# Mutational analysis of a minibinder against a PhoD-like phosphatase domain

The starting design was a 65-residue minibinder modelled against a PhoD-like phosphatase metallophosphatase domain-containing protein from Verrucomicrobiota. All structures were computed, and each effect on binding reflects a prediction model's assessment of the interface rather than a measurement.

Target (possibly one domain of the protein): MHERQAIQSWLGENQIEGVVLIGGDIHVSRLLKYDTVKQVGYPLYQFISSPMHGSVIPSLNVPHPALVQSAEEPFIFLKLSIDSTVTPATLRGAWMNRDGETIFTVDTNRHELSRQKHPIQTKD

Starting binder: GRRRNVLVVPVLSDNAPEAVREVRSPEDVRAAAEAAARPRRPVRREYILIFEEGGVRIIPLPPPQ

Here is the predicted structure of the unmutated complex.
Amino acid sequence: MHERQAIQSWLGENQIEGVVLIGGDIHVSRLLKYDTVKQVGYPLYQFISSPMHGSVIPSLNVPHPALVQSAEEPFIFLKLSIDSTVTPATLRGAWMNRDGETIFTVDTNRHELSRQKHPIQTKD
Amino acid sequence: GRRRNVLVVPVLSDNAPEAVREVRSPEDVRAAAEAAARPRRPVRREYILIFEEGGVRIIPLPPPQ
Repeated sequence: MHERQAIQSWLGENQIEGVVLIGGDIHVSRLLKYDTVKQVGYPLYQFISSPMHGSVIPSLNVPHPALVQSAEEPFIFLKLSIDSTVTPATLRGAWMNRDGETIFTVDTNRHELSRQKHPIQTKD
Repeated sequence: GRRRNVLVVPVLSDNAPEAVREVRSPEDVRAAAEAAARPRRPVRREYILIFEEGGVRIIPLPPPQ
């Protein structure tokens, strides 16, 4: 059982909402959106920003059913933009290179990351 | 390399560093969620996250206009 599966179980059991997973150090950058409505109550995003150095490993950019975007550029960092002055509150993740260029982005919000948005059919 | 999950709760006021943390256990998830759930003034915040060997560096930016 990997760390991510344990986190999913805990989030679902405790009805924790508004969560995204962020990580790095796998030598490629990825945006994943997991189909976790049954386990967690909403889709979990995972933002992976890697590497912040010159060592890109393209062979680690393997296919995955949850993969939305990927990048095999060196020197990538992640910018998070949060706005809770609006309802629902918004989050933007931006993968950026050292020249300040945006490679790709994702927009989500507190409503998307909630059980209210994704009601579960109980008669399946 | 080590893979580290860092939790960010989108409904953050001004405590984003408390909500963004390395997760090694379910207790870490709970602590992050509790910190992020504390009532705060609505805010607009930006952060740079740099994943380095052994951790993550979080750099708050000036509030956007």

The binder attached mainly through backbone hydrogen bonds. Its first strand ran beside target V20 and I22, and its third strand beside target L78, L80 and I82. Its helix rested against target I7, W10 and I16, while binder E46 and R44 formed salt bridges with target K79 and D83, respectively.

Each mutant was made from, and compared with, the best design to that point, called the current lead. Mutations always refer to the binder.

## 1. E52A

E52, in the third strand, had no persistent contact with the target. With alanine there, the modelled interaction got stronger, and the mutant became the current lead. A52 only grazed target M52, but binder F51 gained a backbone hydrogen bond to that residue. Removing a long, charged side chain may have let the strand settle closer.

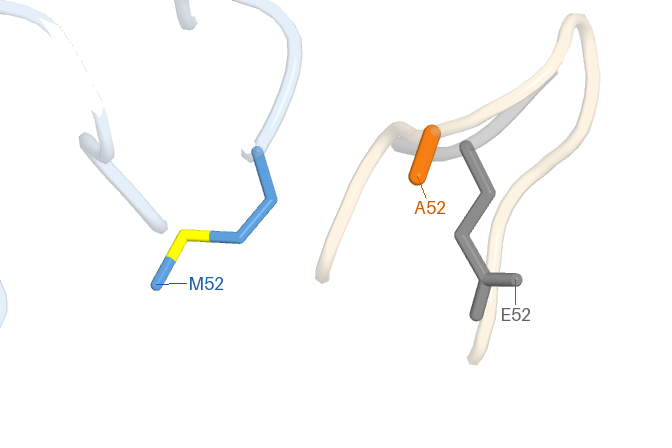
E52A beside target M52, with the old side chain in gray, the new one in orange and target residues in blue. Only one of the repeated predictions is pictured each time, with dashes for its possible hydrogen bonds; the text goes by what most predictions agree on, which may be fewer bonds.

## 2. S13F+D14T

In the loop after the first strand, S13 lightly touched target S84 and A89, and D14 hydrogen-bonded to the A89 backbone. The predicted effect was neutral, so the lead was kept. F13 found no lasting partner and T14 merely brushed target S84. The hydrogen bond to A89 was apparently dispensable in this setting.

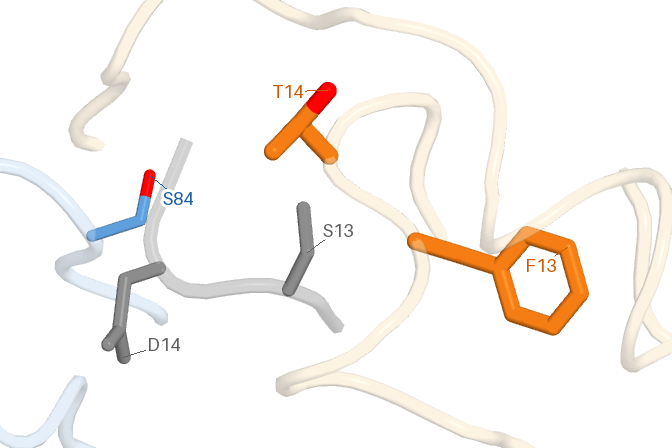
S13F+D14T near target S84, with the old binder superimposed on the new pose.

## 3. R30V

R30, on the helix, lay against target W10 and hydrogen-bonded to target N14. Valine left predicted binding essentially unchanged and was not adopted. It preserved the W10 contact without the hydrogen bond, suggesting that the arginine's polar tip contributed little.

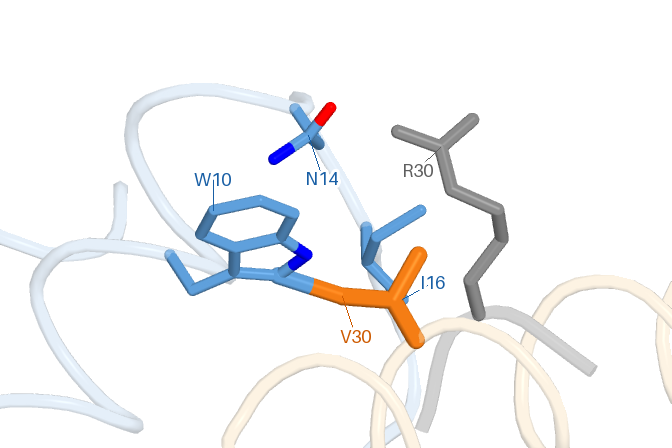
R30V with target W10, N14 and I16.

## 4. L7I+P17T

First-strand L7 met target I22 through packing and backbone hydrogen bonding, while loop residue P17 rested on target I82. The mutant performed on a par with the current lead in silico and was set aside. I7 only skimmed target V20, L21 and I22, and T17 kept the I82 contact. The looser fit at position 7 carried no evident cost.

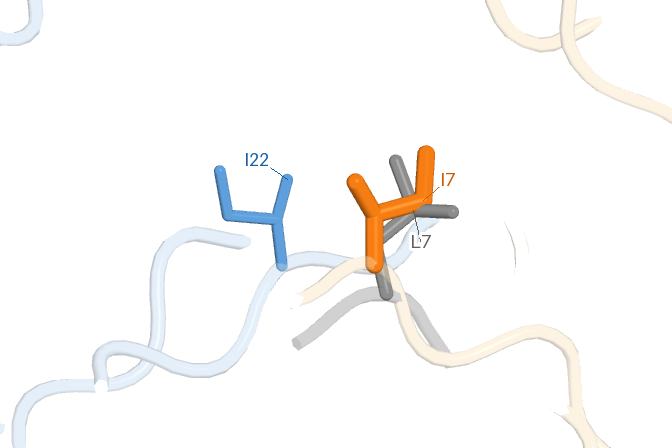
L7I next to target I22.

## 5. R3H+P10A

Loop residue R3 had no stable partner in the current lead, and first-strand P10 made glancing contact with target G18 and V19. The pair produced a large predicted gain and was carried forward. H3 remained unengaged, whereas A10 formed a backbone hydrogen bond with target V20, and binder L12 gained contact with target L113. Proline lacks the backbone NH used in strand pairing, so its removal is a plausible explanation, although neither mutation was tested alone.

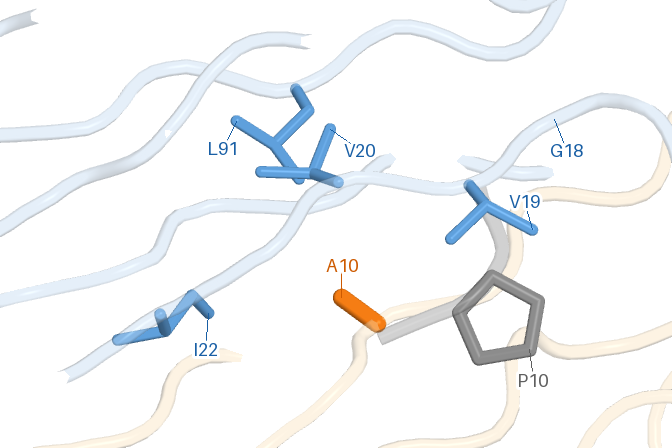
P10A with target G18, V19, V20, I22 and L91.

## 6. Y47E+L49F

In the third strand, Y47 covered target L80 and I82, and L49 lay against target I22 and L80. These mutations were predicted to diminish binding sharply and were rejected. Both positions kept their backbone hydrogen bonds, and F49 added packing with target L78, but E47 lost the tyrosine's side-chain contacts. A carboxylate probably suited this hydrophobic surface poorly, though the bulkier F49 may also have contributed.

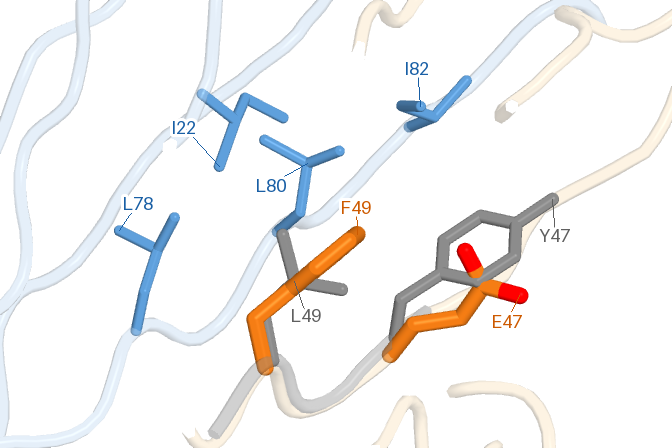
Y47E+L49F with target I22, L78, L80 and I82.

## 7. L7T+F51G

L7 now made only light contact with target I22. F51, in the third strand, rested on target I22 and G23 and hydrogen-bonded to M52 through its backbone. There was no appreciable predicted change, and the lead stood. G51 retained that bond, and T7 paired with the I22 backbone. The phenyl ring therefore seemed dispensable, unless the change at position 7 offset its loss.

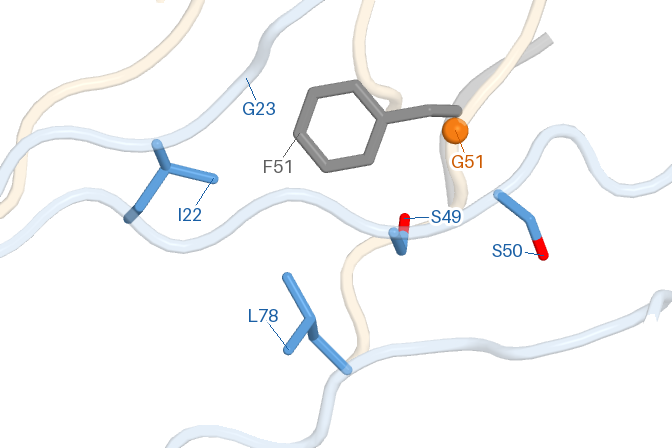
F51G with target I22, G23, S49, S50 and L78.

## 8. R45Q+Y47L

Third-strand R45 paired with the backbone of target I82, and Y47 lay across target L80 and I82. This mutant underperformed in silico and was dropped. Backbone pairing survived at both positions, but L47 did not reproduce the ring's packing, and binder L12 lost contact with target I82 and L113. Hydrophobicity alone may be insufficient at position 47, although R45Q was not assessed separately.

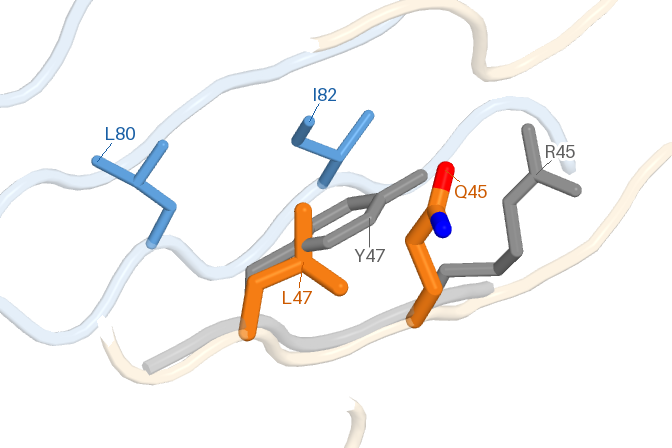
R45Q+Y47L beside target L80 and I82.

## 9. V9H+A52F

First-strand V9 brushed target V20 and L21, and third-strand A52 brushed target M52. The result was a large predicted loss, leaving the lead in place. Neither larger side chain found a close fit: H9 grazed target V19 to L21, and F52 grazed target D25. Binder Y47 also lost its packing with target L80. The added bulk may have disturbed the strands, but the contacts did not show which mutation was responsible.

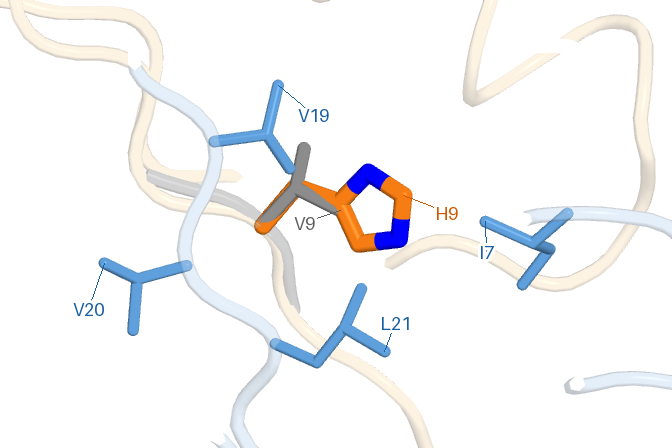
V9H with target I7, V19, V20 and L21.

## 10. H3R+V11A

H3 had no regular target partner, while first-strand V11 sat against target V19. The predicted effect was negative, and the mutant was discarded. R3 remained free, A11 scarcely reached target G18 and V19, and binder L12 lost target L113. Reduced hydrophobic packing could explain this, but arginine was also present before the gain in mutant 5, so position 3 could not be excluded.

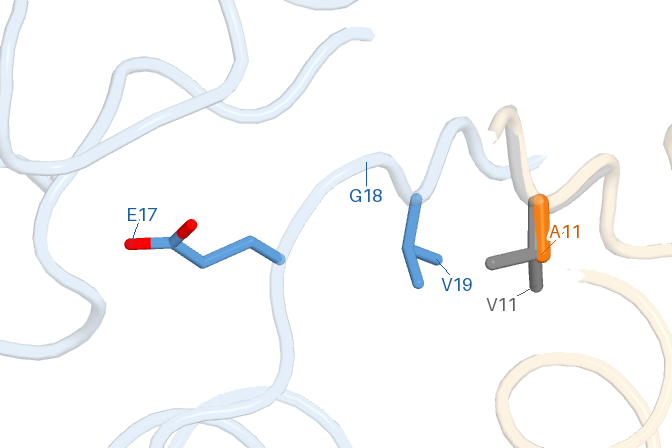
V11A near target E17, G18 and V19.

## 11. H3L+P42G

H3 was unengaged, and P42, in the loop before the third strand, leaned on target S84 and T85. The modelled interaction stayed about as strong, and neither mutation was retained. L3 reached target D25, while G42 kept only faint contact with S84 and T85. These loop contacts were either minor or balanced each other.

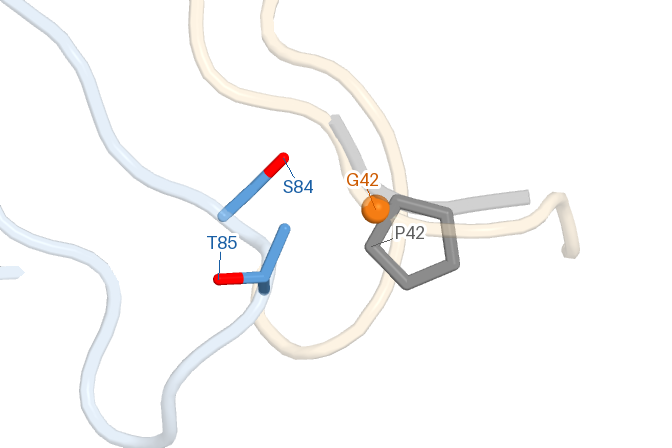
P42G beside target S84 and T85.

## 12. R30K

Helix residue R30 lay against target W10. Lysine made no meaningful difference in silico, so arginine stayed. K30 held the same contact, consistent with either residue's aliphatic stem being able to rest on the indole ring.

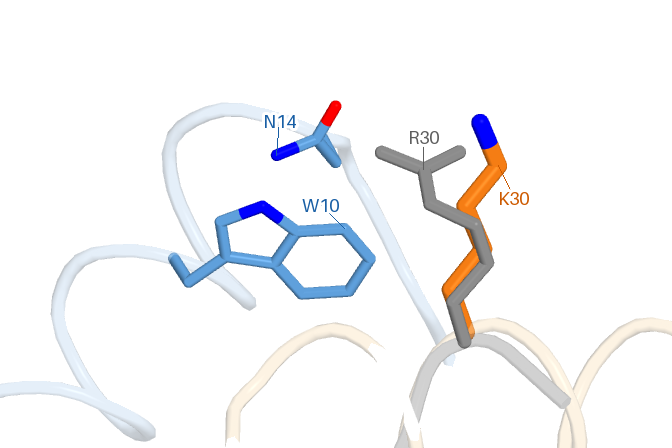
R30K with target W10 and N14.

## 13. L12K

L12, just after the first strand, nestled among target I82, L91, N109, R110 and L113, with backbone hydrogen bonds to G18 and R110. The modelled interaction became much weaker, and the mutation was rejected. K12 retained only a slight contact with R110, and binder V8 and A10 lost their backbone pairing with the target. A charge was probably unwelcome in this largely hydrophobic pocket, and losing the anchor appeared to loosen the adjoining strand.

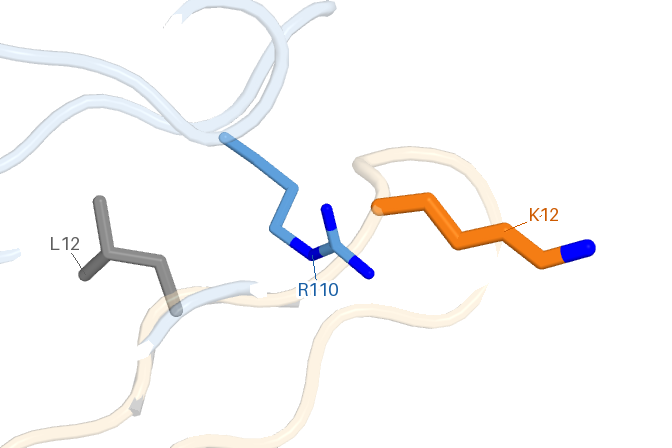
L12K near target R110, with the old binder superimposed on the new pose.

## 14. E18A+R30M

Loop residue E18 contacted target I82, and R30 contacted target W10. Predicted binding was comparable to that of the current lead, which was kept. A18 still met I82, and M30 spread across target W10, N14 and I16, while binder V29 lost W10. The broader coverage brought no net benefit, again suggesting a permissive position 30.

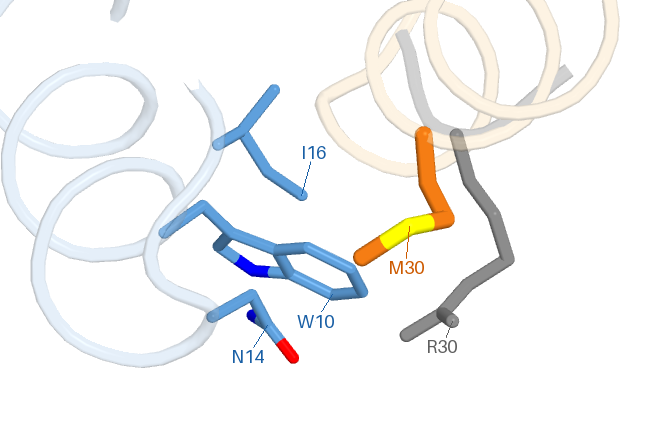
R30M with target W10, N14 and I16.

## 15. E46L

Third-strand E46 formed a salt bridge with target K79 and a hydrogen bond with target S81. Leucine had a strongly negative predicted effect and was not kept. The binder adopted a different pose, placing L46 against target I7 and G24. The glutamate's polar interactions, which leucine cannot make, may have helped fix the strand's position.

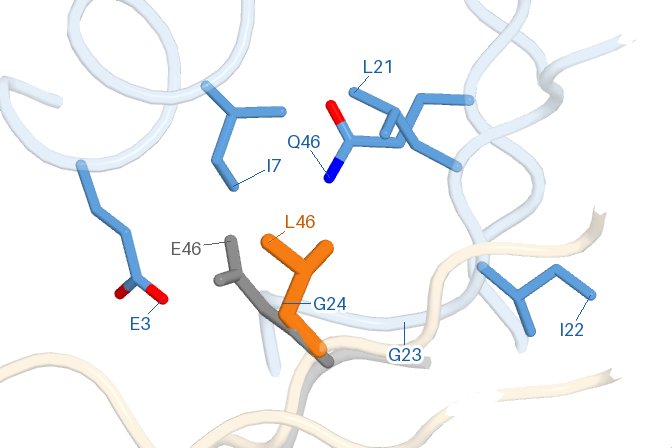
E46L with target E3, I7, L21, I22, G23, G24 and Q46, with the old binder superimposed on the new pose.

## 16. Y47V

The Y47 ring covered target L80 and I82. Valine gave a predicted loss, and tyrosine was retained. V47 kept the backbone hydrogen bond to L80 but neither packing contact, and binder L12 lost I82. This single mutation isolated position 47 and, together with the glutamate and leucine mutants, suggested that a large aromatic side chain filled the site best.

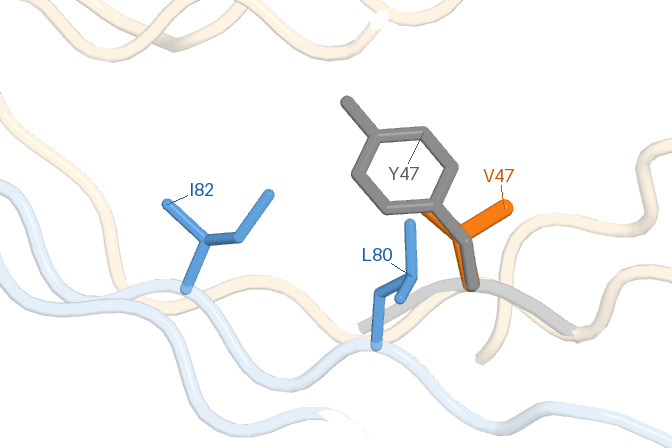
Y47V beside target L80 and I82.

## 17. R24E+P26V

In the current lead, neither loop residue R24 nor helix residue P26 contacted the target consistently. The pair was predicted to boost binding, and the mutant became the new lead. E24 remained unengaged, but V26 fitted against A6, I7 and W10 on the target helix. This added hydrophobic packing was a likely cause, though an effect of the charge reversal could not be separated from it.

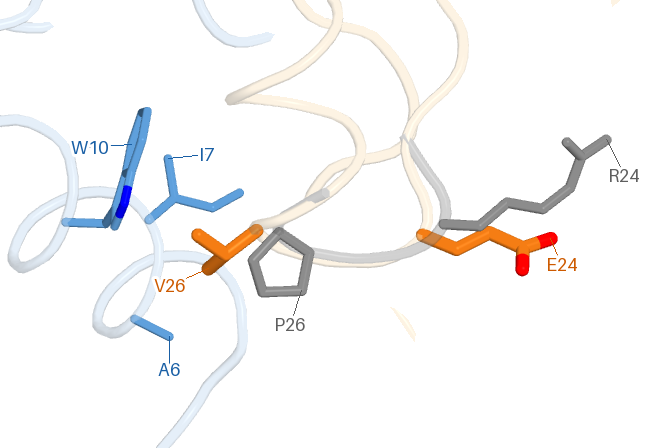
R24E+P26V with target A6, I7 and W10.

## 18. D14G

Loop residue D14 lay against target T87 and R110 and hydrogen-bonded to the A89 backbone. The glycine mutant underperformed by a wide margin in silico and was discarded. G14 hardly reached R110, while binder L12 lost target L113 and Y47 lost target I82. Because threonine had been tolerated alongside S13F in an earlier lead, the cause may have been loop flexibility or lost packing rather than the hydrogen bond alone.

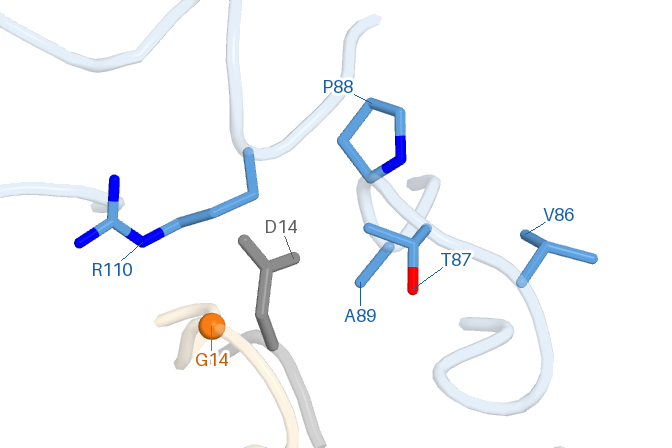
D14G with target V86, T87, P88, A89 and R110.

## Final design

The best design was mutant 17, carrying R3H+P10A+R24E+P26V+E52A. It far outperformed the starting design in silico, and its interface was predicted with confidence.

Final binder: GRHRNVLVVAVLSDNAPEAVREVESVEDVRAAAEAAARPRRPVRREYILIFAEGGVRIIPLPPPQ

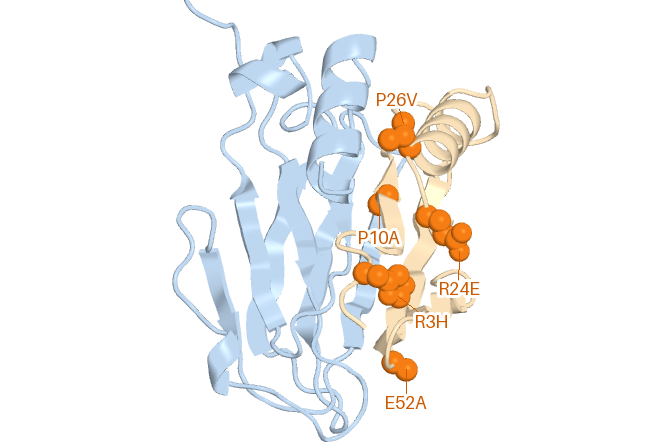
The final complex, with the target in pale blue, the binder in pale orange and side chains that differ from the start as orange spheres.

## What the predictions favor

The predictions favor a binder with uninterrupted backbone pairing along target G18 to I22 and L78 to S84. On this framework, they favor leucine at binder position 12 for the pocket lined by target I82, L91 and L113, glutamate at 46 for target K79 and S81, and tyrosine at 47 over target L80 and I82. Aspartate at 14 and a small residue at 52 are also worth keeping. Evidence from paired mutations points, less firmly, to alanine rather than proline at 10, valine at 11 against target V19, and valine at 26 against the target helix.

Position 30 accepted varied side chains against target W10, and positions 7, 42 and 51 appeared tolerant in combination. The changes to avoid are a charge at 12, glycine at 14, a hydrophobic replacement at 46, smaller or acidic residues at 47, and added bulk at 9 and 52 together.